# A nanobody against a molybdopterin synthase sulfur carrier subunit

The target, the molybdopterin synthase sulfur carrier subunit from an unclassified Candidatus Bathyarchaeota: MSKIKIKLLGTLKWAAGKEQQEIEAPESINVGELLESLAVNSSRMKSILGKNIIANSRPNMIILINEVEIGLLEGLNTDLLDGDTLTLIPTAHGG

The starting binder, a 118-residue nanobody: QVQLVESGGGLVQPGGSLRLSCAASGFSISGVHMNWYRQVPGQGLEWVTSIDPYGTEKYADSVKGRFTVSRDNPKSTVSLQMNSLKPEDTGVYYCMAFSEDDDEFLHWGQGTQVTVSS

A model of the two together, with the target as the first chain:
């Protein structure tokens, strides 16, 4: 199990006052898998994240691991390791 | 202290059956989305099935017709009946709880090993 901190900013916040949670997750879970688990279980998250996160190259948000945007890493395939912080920042994606 | 504990894993021959259980403590599963995932070491995490607070079931195509998920809210348990098991079903099975309205919206269990082999 890996300890991962999830920070949700902007319109992604759950209930008033809660912006982050520390979770214990399966080892070797990657960003795409974690986001898909949210999208499967929440129509709000599915709407924000898009239809098929694993196959989608157009994310509606900035995704950081330890303050580094995943585009500089392995994108959605980037593994989340023990002690990592995942930050999700919604954006207006226009082009 | 929210905790999910999976049980019922083991070694079974192809074509056999197993029943997994996930016991929740520290919260009520009423109103909580419950899920099963599985993972083979060195491979990705695969969604297997979900059951929502209203009892609506969803299944991955690879298990549809063979696996059945159920929930018992008074006992705070979720079960996964696995029939016609194949070697491809081998992996560590994780229970996962999701709640949109709770401060702690995501919890994973520690997993139970299922091995399908001759």
């Amino acid at each position: 199990m890996s300890k991962i901190k999830i920070k949700l900013l902007g319109t992604l916040k759950w209930a008033a006052g809660k912006e982050q949670q520390e979770i214990e997750a399966p080892e070797s879970i990657n960003v795409g898998e974690l986001l898909e688990s949210l999208a499967v279980n929440s129509s709000r998250m599915k709407s924000i994240l898009g239809k098929n996160i694993i196959a989608n190259s157009r994310p509606n948000m900035i995704i950081l691991i330890n303050e580094v945007e995943i585009g500089l890493l392995e994108g959605l395939n980037t593994d989340l390791l023990d002690g990592d912080t995942l930050t999700l920042i919604p954006t207006a994606h226009g082009g | 202290q929210v905790q999910l504990v999976e049980s019922g894993g083991g070694l079974v021959q192809p074509g056999g059956s197993l029943r997994l259980s996930c016991a929740a403590s520290g919260f009520s599963i009423s109103g909580v989305h419950m899920n099963w995932y599985r993972q083979v070491p060195g491979q990705g995490l695969e969604w297997v099935t979900s059951i929502d607070p209203y009892g609506t079931e969803k299944y991955a195509d690879s298990v549809k017709g063979r696996f059945t998920v159920s929930r018992d809210n008074p006992k705070s348990t979720v079960s996964l009946q696995m029939n016609s098991l194949k070697p491809e079903d081998t992996g560590v099975y994780y229970c996962m709880a999701f709640s949109e309205d709770d401060d702690e919206f995501l919890h994973w269990g520690q997993g139970t090993q299922v091995t399908v082999s001759s």

The site includes a target helix bearing S37, L38 and V40, followed by N41 and S42, with the W14 loop and Q21 strand nearby. The binder's CDR1 meets target N41, its CDR3 spans helix, loop and strand, and its framework covers the helix and the loop around target P26. Numbering is sequential along each chain.

Every structure here, like every rise, fall or tie in binding, is a computed estimate rather than a measurement. Each variant makes swaps in the parent, the best binder so far.

## CDR3 and the target helix

Variant F98I/E104I/F105L gives a predicted affinity gain and becomes the parent. I98 keeps target L38 and N41 but gives up W14 and S42, I104 has no stable partner, and L105 only grazes the target. Binder S50 gains a hydrogen bond to target N41, and binder L106 reaches target L38, so the benefit may be indirect.

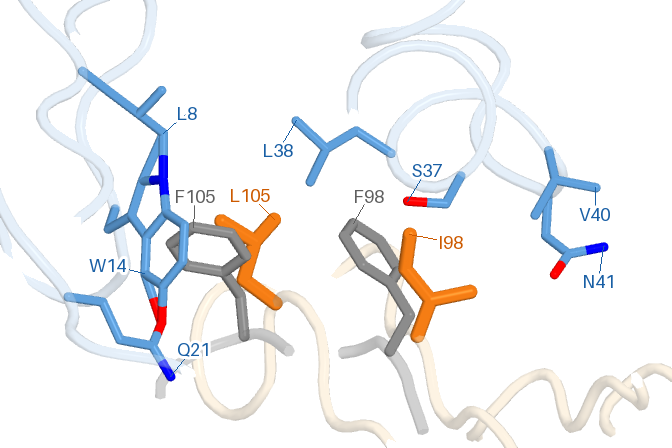
F98I and F105L near target W14, L38 and N41, with old side chains gray, new ones orange and target residues blue. Each close-up shows one of several predicted models, with close polar atoms joined by dashes; some don't hold up in repeat predictions, and the text doesn't count them.

With H33R/L105F/L106M, predicted binding suffers badly. R33 bonds to the backbone of target N41 and M106 adds target I23 and S37, but the restored F105 finds no lasting contact. Binder S50 loses target N41 and binder W47 loses target V40, which may outweigh those additions.

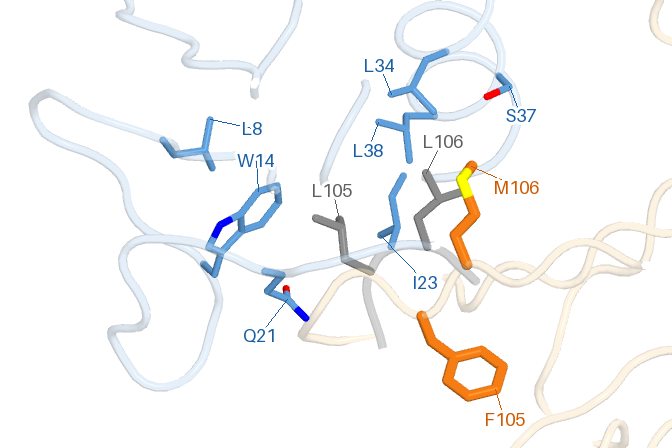
L106M and L105F near target W14, I23 and L38.

S50E/I98V/D103G is predicted to be a setback. E50 still bonds to target N41, and position 103 hardly engages either way. The shorter V98 no longer reaches target L38, and binder W47 leaves target V40, suggesting a cost in hydrophobic packing.

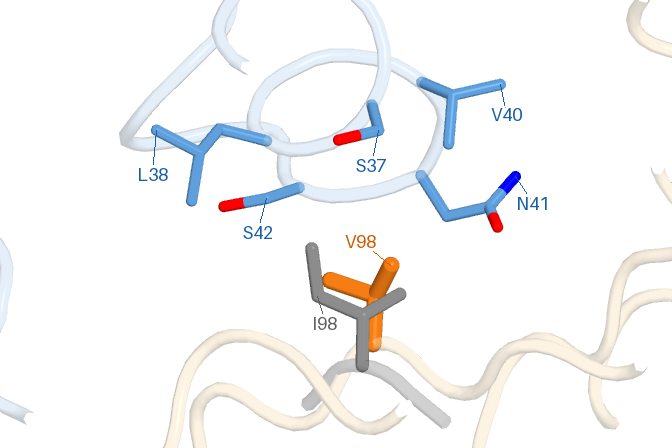
I98V near target L38 and N41.

## Around target N41

Variant N35F/D102T/L106Y gives a large predicted affinity loss. In the parent, N35 hydrogen-bonds to target N41 and L106 rests against target L38. Phenylalanine cannot make that bond, but the variant has no reliable modelled placement, so its contacts are unknown.

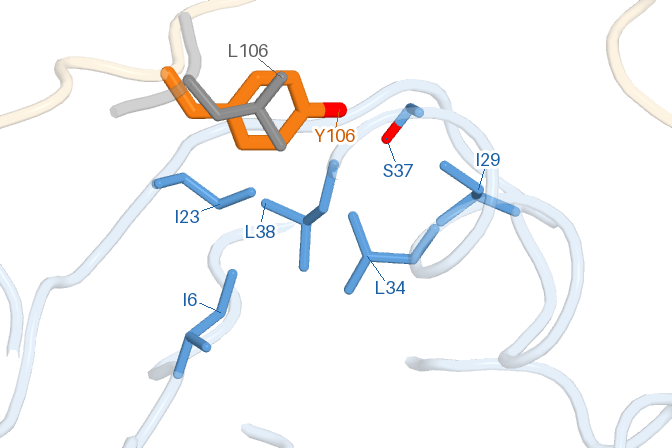
L106Y laid onto the parent's pose, near target I23, L34 and L38.

With N35Y/I98T/E100Y, predicted binding suffers greatly, and again no trustworthy complex emerges. All three parent residues touch target N41, though E100 does so lightly. Crowding at binder position 35 is one possible cause.

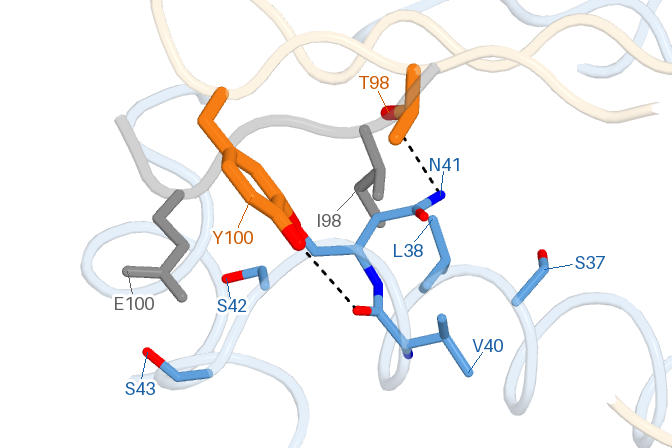
I98T and E100Y near target L38, N41 and S42.

N35Y/D102E/L105D is expected to be a major setback, with the binding geometry unresolved. Parent D102 and L105 only skim the target, so suspicion falls on replacing N35, although a charge near target W14 could also hurt.

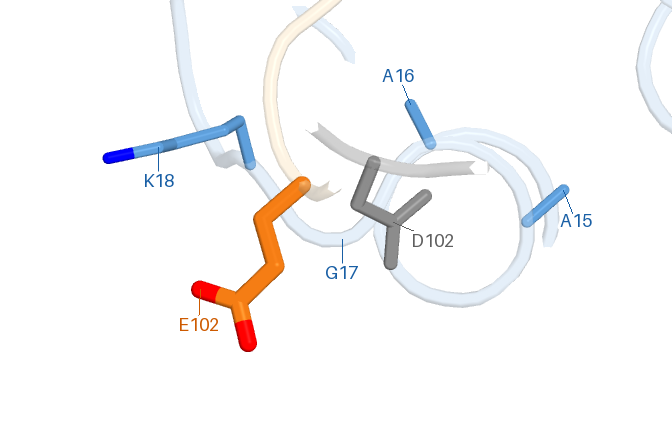
D102E near target A15, A16 and K18.

Variant S50Q/I98N/D102Y brings a predicted affinity loss. Q50 gives up the hydrogen bond to target N41, polar N98 loses target L38, and Y102 finds no steady partner. Binder N35 also loses its bond, suggesting that the residues around target N41 depend on one another.

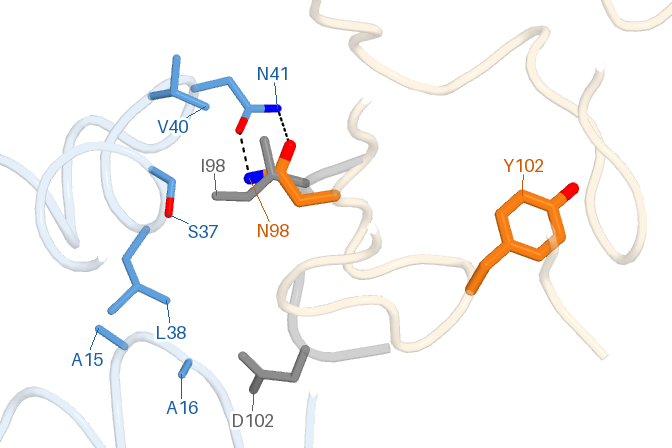
I98N and D102Y near target A15, L38 and N41.

## From the helix to the target's W14 loop

With M96I/D102T/L106Y, modelled binding suffers. Y106 spreads across the target's hydrophobic surface and bonds to its S37, while T102 stays peripheral. However, I96 loses target S37, and binder S50 and I98 lose target N41. A larger side chain may gain contacts at its neighbors' expense.

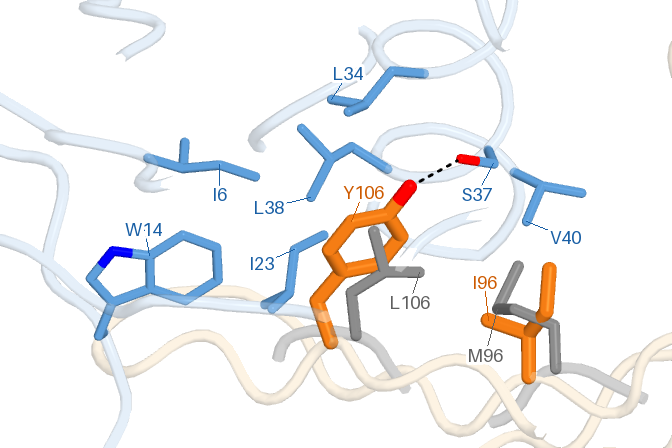
L106Y and M96I near target W14, I23, S37 and L38.

N35S/D102M/L105M is predicted to be a severe setback and yields no dependable pose. The methionines replace lightly engaged residues, while serine may be too short to bond to target N41. Bulk alone therefore seems unlikely to explain the results at binder position 35.

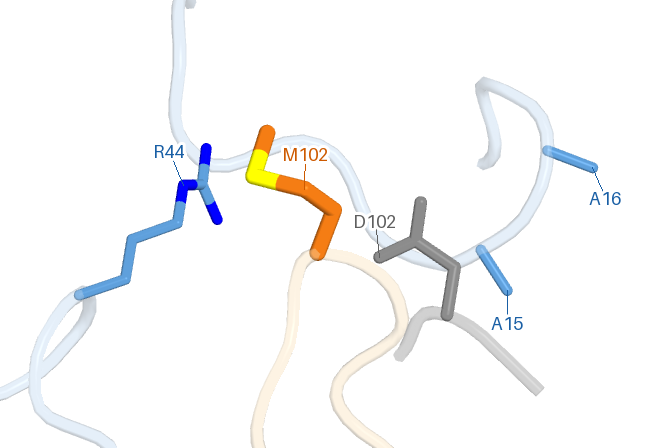
D102M laid onto the parent's pose, near target A15, A16 and R44.

Variant H33I/Y54G/D102G gives a steep predicted affinity loss. I33 still meets target N41, position 54 stays off the interface, and G102 brushes target A15. Binder W47 loses target V40, but the contacts hardly explain so large a drop.

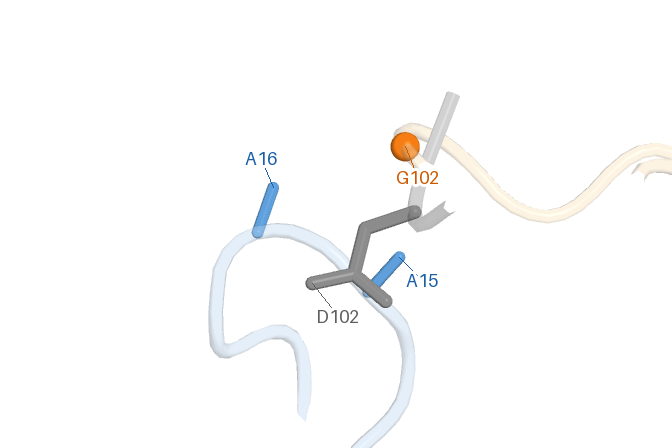
D102G near target A15 and A16.

With H33Y/I98F/D102G, predicted binding improves, and this variant becomes the parent. Y33 keeps target N41, and the restored F98 adds target S42. Binder E100 gains hydrogen bonds to target S42 and the backbone of target A15. The rings may fit better, and glycine may let CDR3 settle, but their contributions cannot be separated.

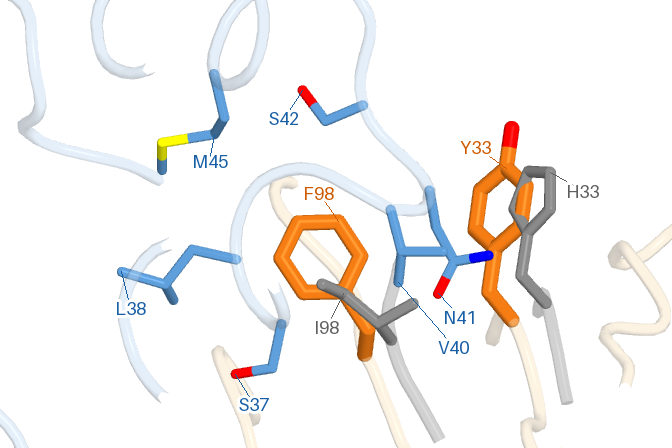
I98F and H33Y near target L38, N41 and S42.

## The CDR3 tip and its surroundings

Y33F/I104H/L105E is a predicted setback. F33 retains target N41, and H104 gains target A16 and M45. In the current parent, L105 lies against target L8, W14 and L38; E105 instead forms a salt bridge with target K18. That seems a poor trade for hydrophobic packing, especially as binder E100 loses its bridge to target R44.

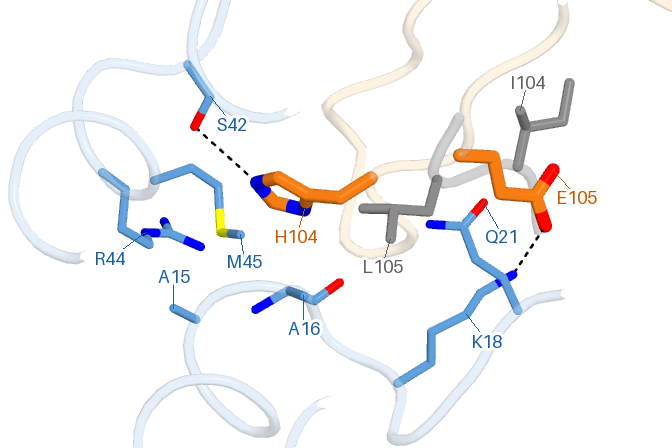
L105E and I104H near target A16, K18 and M45.

Variant E100D/D103S/L106S gives roughly equal predicted affinity, so the parent stays. D100 trades bonds with target A15, S42 and R44 for a backbone bond to target W14, and S103 drops the salt bridge to target K18. S106 exchanges target Q21 and L38 for a bond to target S37. New contacts, including binder F98 against target W14, may offset the losses.

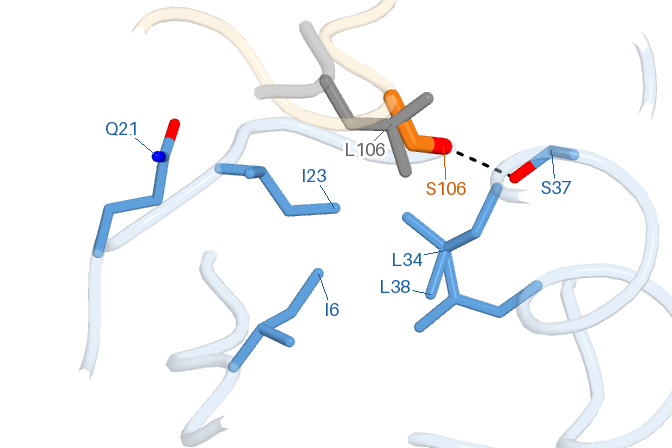
L106S near target Q21, S37 and L38.

With Y33D/N35H/D103Y, computed binding suffers heavily. H35 still bonds to target N41, but D33 and binder S50 let go of it, and Y103 touches target K18 without the former salt bridge. A hydrogen bond from position 35 is apparently not enough.

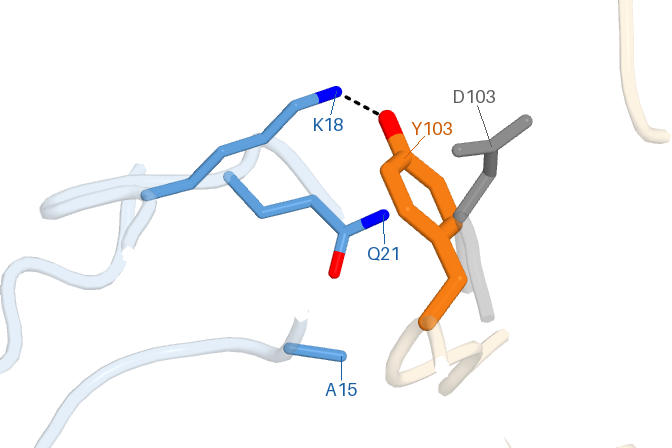
D103Y near target A15, K18 and Q21.

Y33P/N35T/I104G is expected to be a serious setback, and the binder cannot be placed with confidence. Parent Y33 and N35 both hold target N41, whereas I104 only grazes target Q21. Disturbing CDR1 is thus a plausible cause, particularly as proline restricts the backbone.

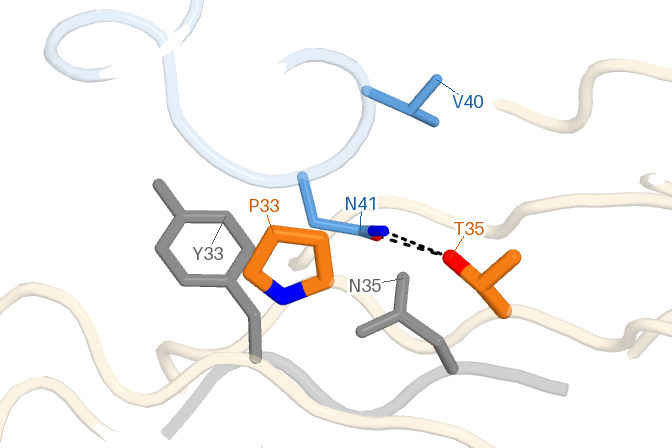
N35T and Y33P near target V40 and N41.

Variant S99A/E100D/D103E gives a predicted affinity gain and is carried forward. A99 sheds a faint contact with target W14. The shorter D100 loses target A15 but keeps its bonds to target S42 and R44, now also packing against that serine. E103 leaves target K18 and Q21 for the backbone of target A16. Binder I104 gains target L8 as binder L105 loses it, suggesting that the loop reseats.

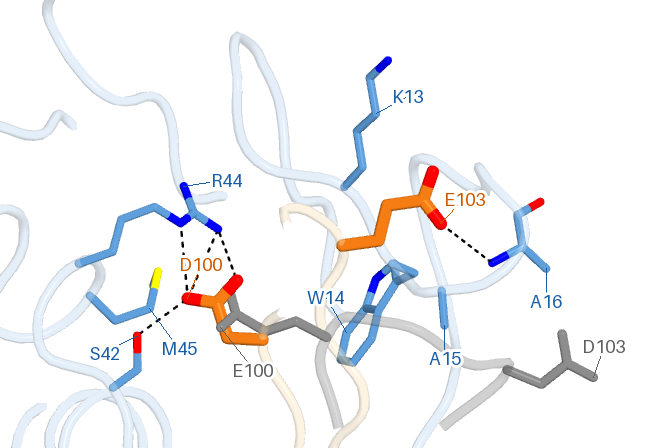
E100D and D103E near target A16, S42 and R44.

With S50T/G102Y/I104M, predicted binding suffers sharply. T50 loses the hydrogen bond to target N41, and Y102 merely brushes target A15. M104 keeps target W14 and bonds to target Q21, but lacks isoleucine's packing with target L8 and M45 and its backbone bonds to target K13 and A15. Binder D100 also loses target R44, so the loop's fit may have unravelled.

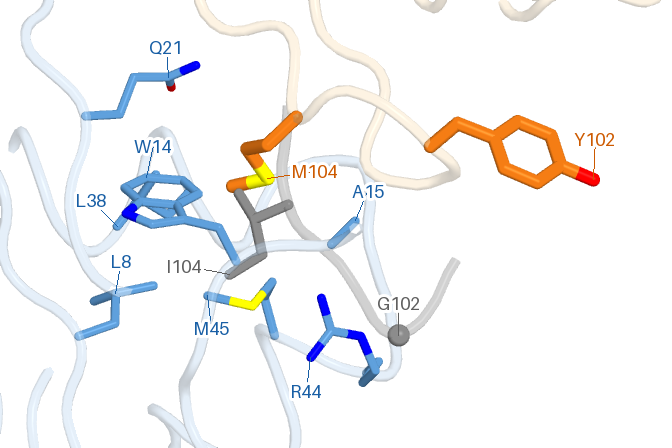
I104M and G102Y near target L8, W14, A15 and M45.

## The whole interface

The best design overall: QVQLVESGGGLVQPGGSLRLSCAASGFSISGVYMNWYRQVPGQGLEWVTSIDPYGTEKYADSVKGRFTVSRDNPKSTVSLQMNSLKPEDTGVYYCMAFADDGEILLHWGQGTQVTVSS

It carries H33Y, S99A, E100D, D102G, D103E, E104I and F105L, with F98 back as it began. It is predicted to bind far better than the starting nanobody, through a confidently modelled interface.

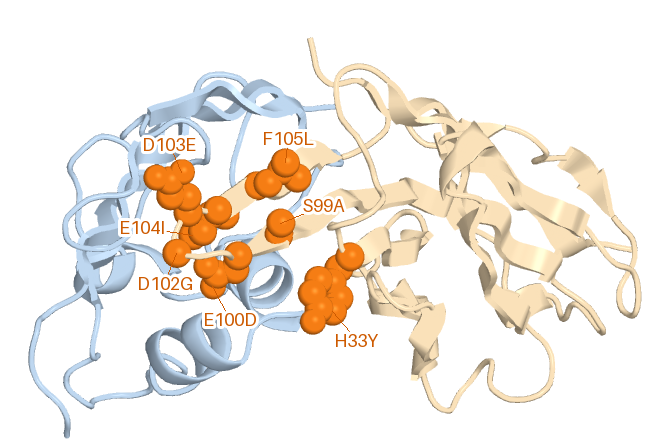
The final complex, with the target pale blue, the binder pale orange and side chains that differ from the start as orange spheres.

The predictions favor surrounding target N41 with aromatic rings at binder positions 33 and 98 and compact hydrogen-bonding partners, asparagine at 35 and serine at 50. In CDR3 they favor an acid at 100 for target S42 and R44, hydrophobic I104 for target L8, W14 and M45, and L106 for target W14 and L38. Binder M96 and the framework's L45, W47 and W108 supply further nonpolar packing along the target's helix and P26 loop.

Because the swaps come in groups, single-position lessons remain inferences. The predictions argue most strongly against replacing binder N35, since every variant that does so fares far worse. They also disfavor enlarging binder S50, small or polar residues at 98, acids at 105, and changes that lift binder W47 off target V40.